Binder design against a PRC-barrel domain protein

The starting design is a 65-residue helical minibinder that lies with its second and third helices against the strands and loops of its target, a PRC-barrel domain protein from Planctomycetia. All structures here are computed, and every verdict comes from a prediction about the interface rather than a measured affinity.

Target sequence: MNRLRERLAGLAETRRHVHLTRRVAGGWEATGFVLAVGRRLVLLHQTRDFQLDGLLLLPLQDVARLRCTSVDRFAEKVFAGEGMLDQIGTDLDVSLEGIAPALDDLRRGGRFVVIECESRFDPEDDDFLIGPIVGLNVHEVAMRGFAPDGRWDRKRCRVALDSITQIQFDTPYIEAYRKYLAPPPLPRQLD

Starting binder: DEEFEKKMEEFLKKAYELMKAGKMTKSMFAFELRFFLAEYAPPEERRKYFRILMGIFRELESKLR

Predicted complex (target, then binder):
Amino acid sequence: MNRLRERLAGLAETRRHVHLTRRVAGGWEATGFVLAVGRRLVLLHQTRDFQLDGLLLLPLQDVARLRCTSVDRFAEKVFAGEGMLDQIGTDLDVSLEGIAPALDDLRRGGRFVVIECESRFDPEDDDFLIGPIVGLNVHEVAMRGFAPDGRWDRKRCRVALDSITQIQFDTPYIEAYRKYLAPPPLPRQLD
Amino acid sequence: DEEFEKKMEEFLKKAYELMKAGKMTKSMFAFELRFFLAEYAPPEERRKYFRILMGIFRELESKLR
Repeated sequence: MNRLRERLAGLAETRRHVHLTRRVAGGWEATGFVLAVGRRLVLLHQTRDFQLDGLLLLPLQDVARLRCTSVDRFAEKVFAGEGMLDQIGTDLDVSLEGIAPALDDLRRGGRFVVIECESRFDPEDDDFLIGPIVGLNVHEVAMRGFAPDGRWDRKRCRVALDSITQIQFDTPYIEAYRKYLAPPPLPRQLD
Repeated sequence: DEEFEKKMEEFLKKAYELMKAGKMTKSMFAFELRFFLAEYAPPEERRKYFRILMGIFRELESKLR
């Protein structure tokens, strides 16, 4: 059991706010309340500008630094003062054993997801996908995407699980699309 | 070329106004940027400009804090 996972487990017990520095292209930071940690993943309730911004799954192997400082304690004070503490968390039971079982739980839970592959170098690969999961095996996830104007893509995209550096669900942005997209033009079919 | 650069500046200006209003996250920017580049950028340069503009987004985001 590594020290990072043990620290995160302790912070999850009291749902502390943290800043995580990540080993991904661009050094993107993640900020939020620690909800849970498992074998390979941490789950945050993401924050931005003192607002909740959905759920975030991050591979533990990509976490470079964990900070929980007076800045985080101030954020906790703001969320408490705004009466938002009871909005922190999720009722979906998502596995934190790895990317594949987490995605399977999200698929079965009917979630649209955002998937990012932030460290890939292939210019023809998608670095960002949003939509429902329409296929999953031990190597890849398949998704049906859509354009920003709500038009469903005709083709499904497949992404190697080993390339995934974050997964988001239940963000206000995702929920806006899920709520207002038309049903897909064709029902899900065999791949 | 000058036309692509003009479109890029317009894209960034719009994104920056939304960022100031708290209505543009990294994920939203990346999503919009991918489609912007598909429409306006030469195919062989899309990943290059994606990285450049994501870097600019990060810089602008830090200035707004």

Helix 2 of the binder sets F31 among a cluster of mostly nonpolar target residues, with K26 and R34 making polar contacts on either side. On helix 3, M54, F57 and R58 rest against target W28. Each mutant is built from and compared with the parent, meaning the best design so far, and all changes are in the binder.

Problem. T25, in the loop before helix 2, packs against target R48, while R51 in helix 3 has no lasting contact. Does T25->S/R51->E make a better or a worse predicted binder?

Solution. A worse one, so the parent stays. The prediction finds no reliable placement for the mutant. Serine lacks threonine's methyl group, and glutamate brings negative charge toward an acidic target loop; either could be responsible.

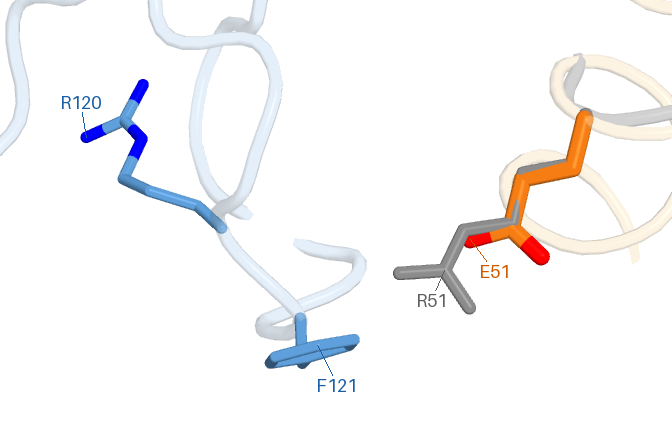
R51->E is overlaid on the parent's pose near target R120 and F121, with the old side chain gray, the new one orange and target residues blue. Here and below, any dashes link polar atoms that lie close in one sampled model; only those that persist from model to model count as bonds in the text.

Problem. K26 in helix 2 lies against target W28 and forms salt bridges with target E116 and E118, though it is also near the target's positive R22. Is K26->M/R51->V expected to increase affinity?

Solution. No, a decrease is expected, and the parent is kept. The binding mode becomes uncertain. Methionine has roughly lysine's reach without its charge, so lost salt bridges are a plausible cause, although valine may contribute.

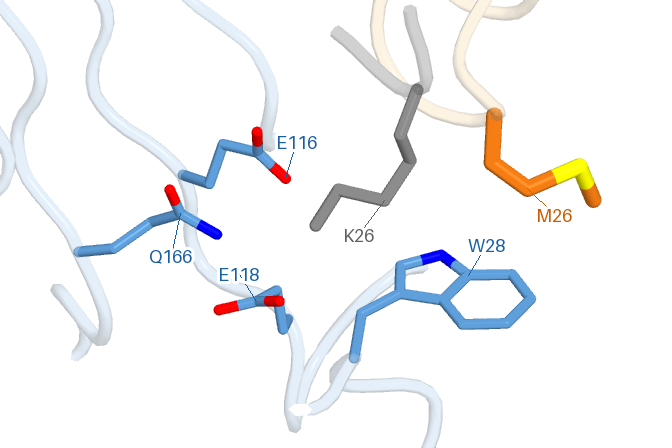
K26->M is shown with target W28, E116, E118 and Q166.

Problem. In helix 2, R34 hydrogen-bonds to the backbone of target F128, and F35 covers target A147 and P148. If the binder carried R34->E/F35->M, would predicted binding get stronger?

Solution. No, it would weaken, leaving the parent in place. No dependable complex emerges. Glutamate cannot donate arginine's hydrogen bond, and flexible methionine may cover the loop less well than a flat ring.

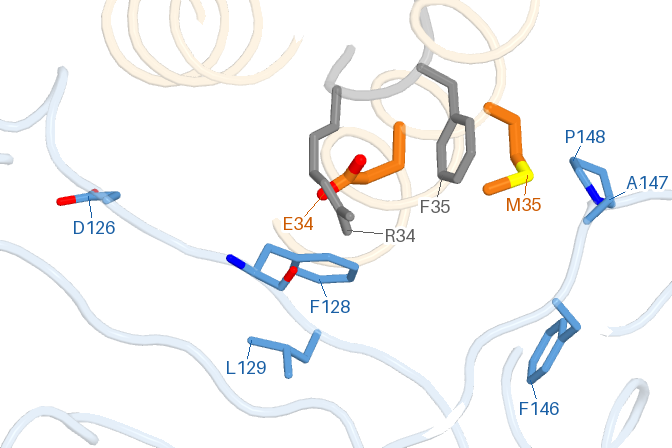
R34->E/F35->M is shown with target D126, F128, A147 and P148.

Problem. R51 has no steady partner, while R58, farther along helix 3, packs against target G26 and W28 and hydrogen-bonds to that glycine's backbone. Suppose someone swapped in R51->H/R58->Q. Would that be a predicted upgrade?

Solution. Yes, an upgrade, and this mutant becomes the parent. H51 hydrogen-bonds to target S119 and D126 and packs against target P123 and D126, while Q58 preserves the arginine's contacts. Binder R47 gains a hydrogen bond to the target's D126 backbone, and binder S27 slips off target F128. The new contacts suggest that a compact polar ring suits this loop, but Q58 may share the credit.

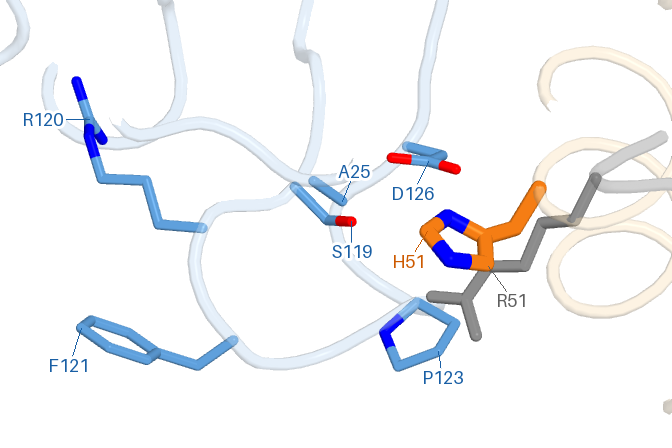
R51->H is shown with target S119, P123 and D126.

Problem. F31 nestles among target F128, I130, F146, A147, P148, Y173 and Y177, and F35 shares the target's A147 and P148. Is F31->L/F35->V predicted to make the binder better or worse?

Solution. Much worse, and the parent stands. The model cannot place the mutant with confidence. Both replacements remain hydrophobic but are smaller and lack rings, so they probably fill this surface poorly.

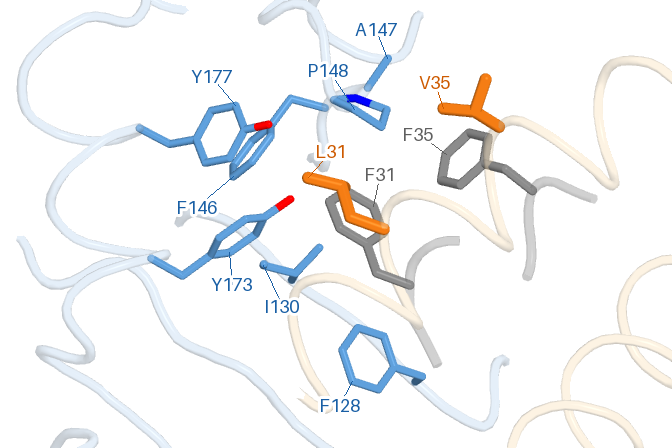
F31->L/F35->V is shown with target F128, F146, P148, Y173 and Y177.

Problem. E32 in helix 2 touches target P148. In the current parent, R34 forms a salt bridge with target D127 as well as its bond to the target's F128 backbone. Should E32->P/R34->E be expected to raise affinity?

Solution. No, a large drop is expected, and neither change is kept. The pose is unresolved. Proline lacks the backbone NH that a helix needs and may distort it, while glutamate would face a like charge.

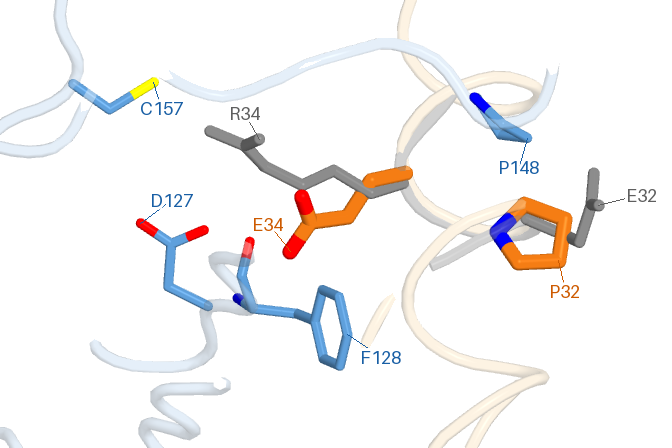
E32->P/R34->E is overlaid on the parent's pose with target D127, F128 and P148.

Problem. K26 pairs with target E116 and E118, and F31 fills the target's aromatic pocket. With K26->Y/F31->L, would modelled binding get stronger?

Solution. No, it would weaken sharply, so the parent remains. No trustworthy pose is found. Tyrosine gives up the positive charge and leucine gives up the ring, and either loss could explain the result.

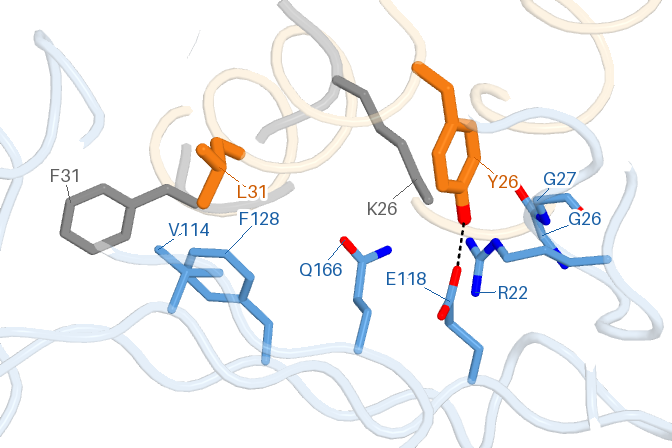
K26->Y/F31->L is shown with target R22, V114, E118 and F128.

Problem. H51 holds target S119, P123 and D126, and Q58 meets target G26 and W28. Suppose H51->K/Q58->R were swapped in. Would the prediction show an upgrade?

Solution. No, a steep downgrade without a well-defined complex, and the parent is retained. Arginine at 58 made the same contacts as glutamine in the starting design, which casts suspicion on position 51. Lysine's charge might seem right for an acidic loop, but its flexible chain apparently cannot stand in for histidine's ring.

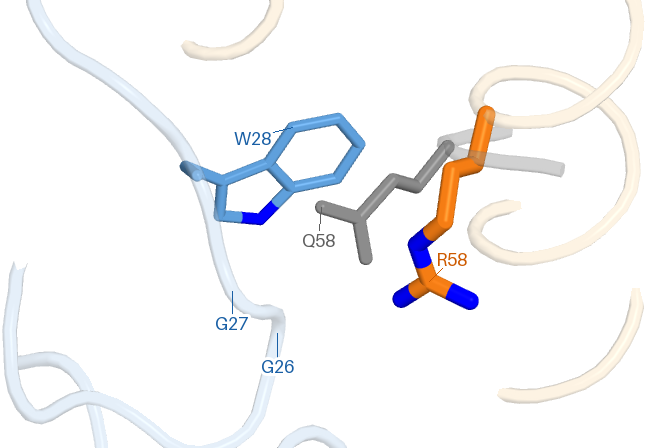
Q58->R is shown with target G26, G27 and W28.

Problem. F50 and H51, neighbors in helix 3, both rest on target D126, and H51 also hydrogen-bonds to it and to target S119. Does F50->I/H51->Q give a better or a worse predicted binder?

Solution. A far worse one, which is set aside. Its position on the target is uncertain. Glutamine can form hydrogen bonds, but removing both rings may leave too little flat surface against the loop.

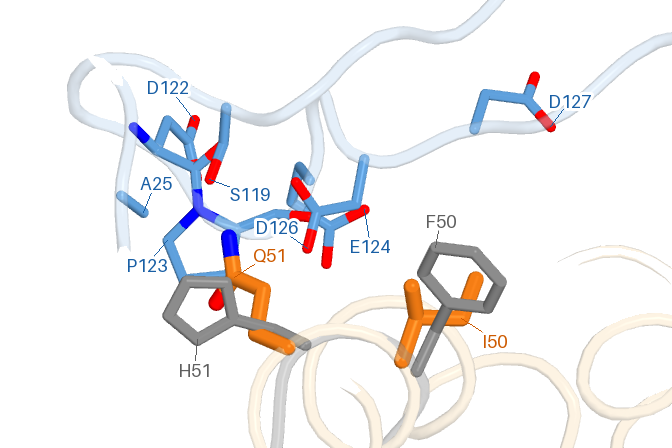
F50->I/H51->Q is overlaid on the parent's pose with target S119, P123, D126 and D127.

Problem. E44, early in helix 3, has no consistent contact, and F50 leans on target D126. Is E44->N/F50->K expected to increase affinity?

Solution. No, little difference is expected, and the parent stays. The mutant adopts another pose, in which N44 touches target R48, and K50 packs against target E116 and F128 and forms a salt bridge with that glutamate. These contacts may offset the ones given up, but they say little about whether lysine fits the parent's pose.

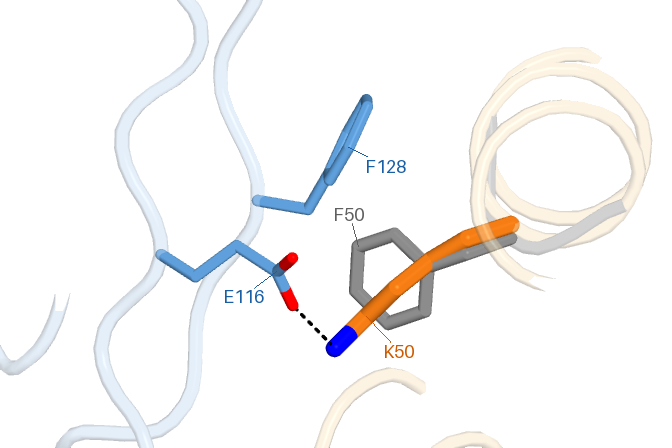
F50->K is shown with target E116 and F128, with the parent overlaid on the mutant's pose.

Problem. K26 bridges target E116 and E118 beside target W28, which E61 in helix 3 only grazes. If the binder carried K26->N/E61->L, would computed binding strengthen?

Solution. No, it would be much weaker, and the parent is unchanged. No convincing pose shows whether leucine reaches the tryptophan. Short, neutral asparagine cannot form salt bridges, and the poor results with methionine and tyrosine also suggest a need for lysine's charge, though each came with a second change.

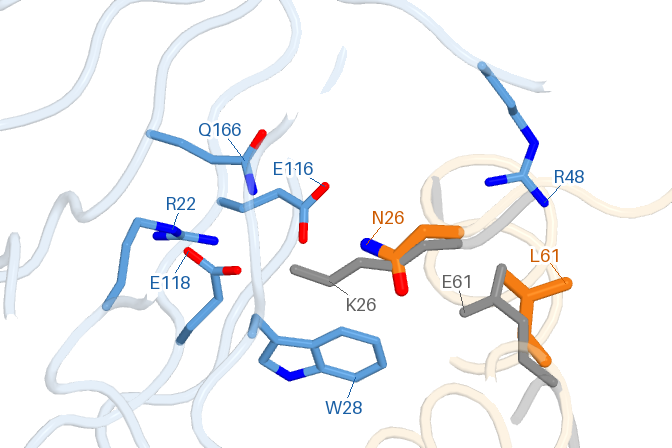
K26->N/E61->L is overlaid on the parent's pose with target R22, W28, E116 and E118.

Problem. F31 occupies the pocket lined by target F128, F146, Y173 and Y177, and F50 touches target D126. Suppose the binder took on F31->Y/F50->V. Would that be a predicted upgrade?

Solution. No, a major downgrade, so the parent carries on. The model settles on no reliable arrangement. Tyrosine keeps the ring, but its hydroxyl may crowd the pocket; valine's smaller surface could also be the cause.

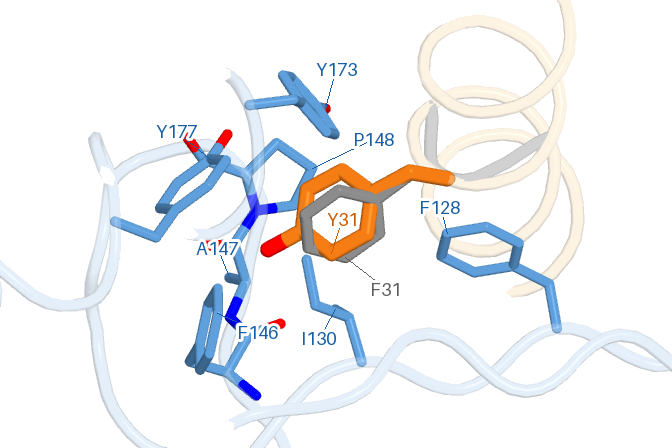
F31->Y is overlaid on the parent's pose with target F128, I130, F146, Y173 and Y177.

Problem. F31 packs into that same pocket without side-chain hydrogen bonds, and E32 touches target P148 at its rim. Is F31->H/E32->H predicted to make a better or a worse binder?

Solution. A much better one, and it becomes the parent. H31 keeps the pocket contacts except target A147 and adds hydrogen bonds to target Y173 and the target's F146 backbone. H32 still touches target P148, binder R34 now packs against target F128, and binder F35 reaches target D153. The pocket seems to favor a small ring that can satisfy its polar groups, which neither leucine nor the longer tyrosine provides, although H32 may also help.

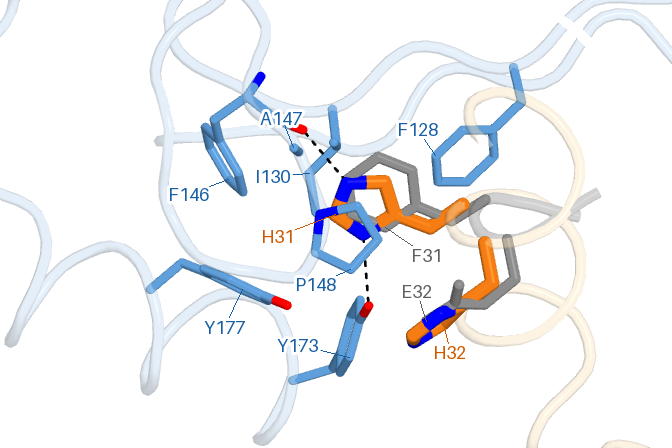
F31->H/E32->H is shown with target F128, F146, P148, Y173 and Y177.

Problem. A30 in helix 2 and R34 both lie against target F128, and R34 also bonds to its backbone and pairs with target D127. Is A30->S/R34->E expected to raise affinity?

Solution. No, a large decrease is expected, and the parent is kept. S30 still touches target F128, but E34 loses arginine's contacts and sits near the like charge of target D127. Binder S27 and R47 also lose their hydrogen bonds to target E116 and the target's D126 backbone, respectively. Charge reversal is the likeliest cause, consistent with the other E34 mutants.

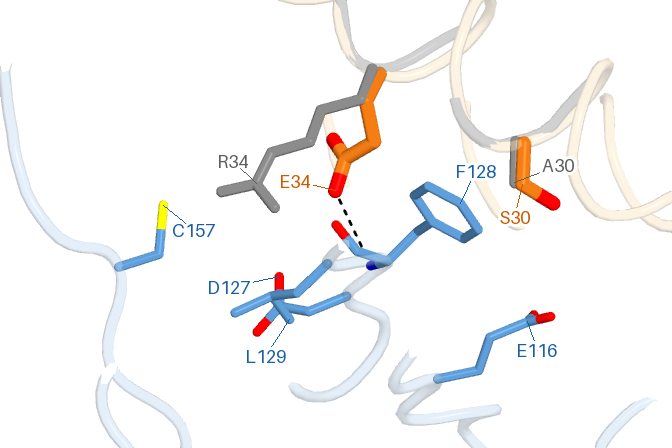
A30->S/R34->E is shown with target E116, D127 and F128.

Problem. S27 in helix 2 hydrogen-bonds to target E116 and Q168, while G55 in helix 3 makes no regular contact. If the binder carried S27->T/G55->M, would predicted binding get stronger?

Solution. Yes, it would, and both changes are carried forward. T27 loses the bond to target E116 but keeps the one to target Q168 and packs against target V114, F128 and Y173. M55 reaches target A25, G26 and W28. Both probably help by covering more nonpolar surface, and replacing glycine may steady the helix, but their effects are not separated.

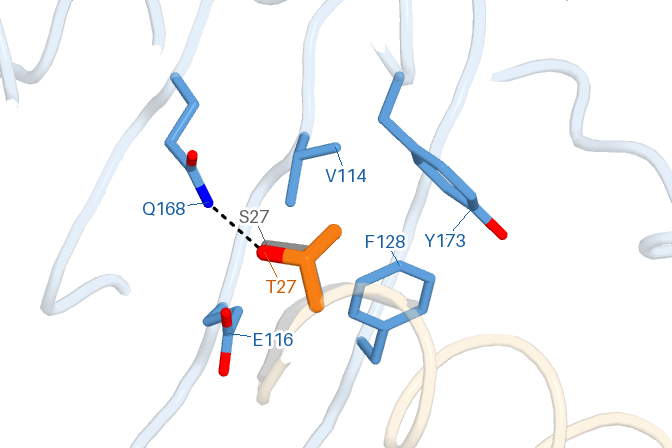
S27->T is shown with target V114, E116, F128, Q168 and Y173.

The best design overall carries S27->T/F31->H/E32->H/R51->H/G55->M/R58->Q. It is predicted to be far better than the start, and its interface is modelled with confidence.

Final binder: DEEFEKKMEEFLKKAYELMKAGKMTKTMFAHHLRFFLAEYAPPEERRKYFHILMMIFQELESKLR

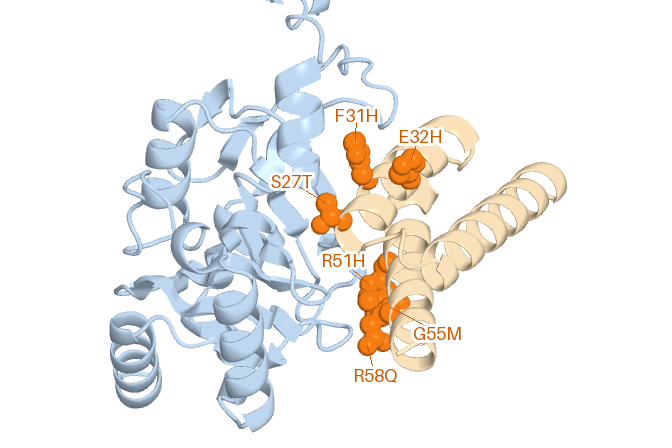
The final complex has the target in pale blue, the binder in pale orange and side chains that differ from the start as orange spheres.

The predictions favor a binder that combines close packing with well-placed polar groups, though paired changes make each residue's role an inference. On helix 2, they favor histidine at 31 to fill the target's aromatic pocket and hydrogen-bond within it, with H32 and F35 over target P148 and threonine at 27 to pack while bonding to target Q168. Positive side chains belong on either side: K26 for target E116 and E118, and R34 for target D127 and the target's F128 backbone.

On helix 3, they favor R47, F50 and especially H51 along the acidic loop around target D126, with M55, F57 and Q58 against target W28. They argue against removing the charge at 26, reversing it at 34, placing proline at 32, using leucine or tyrosine at 31, or trading the rings at 35, 50 and 51 for ringless side chains in this pose.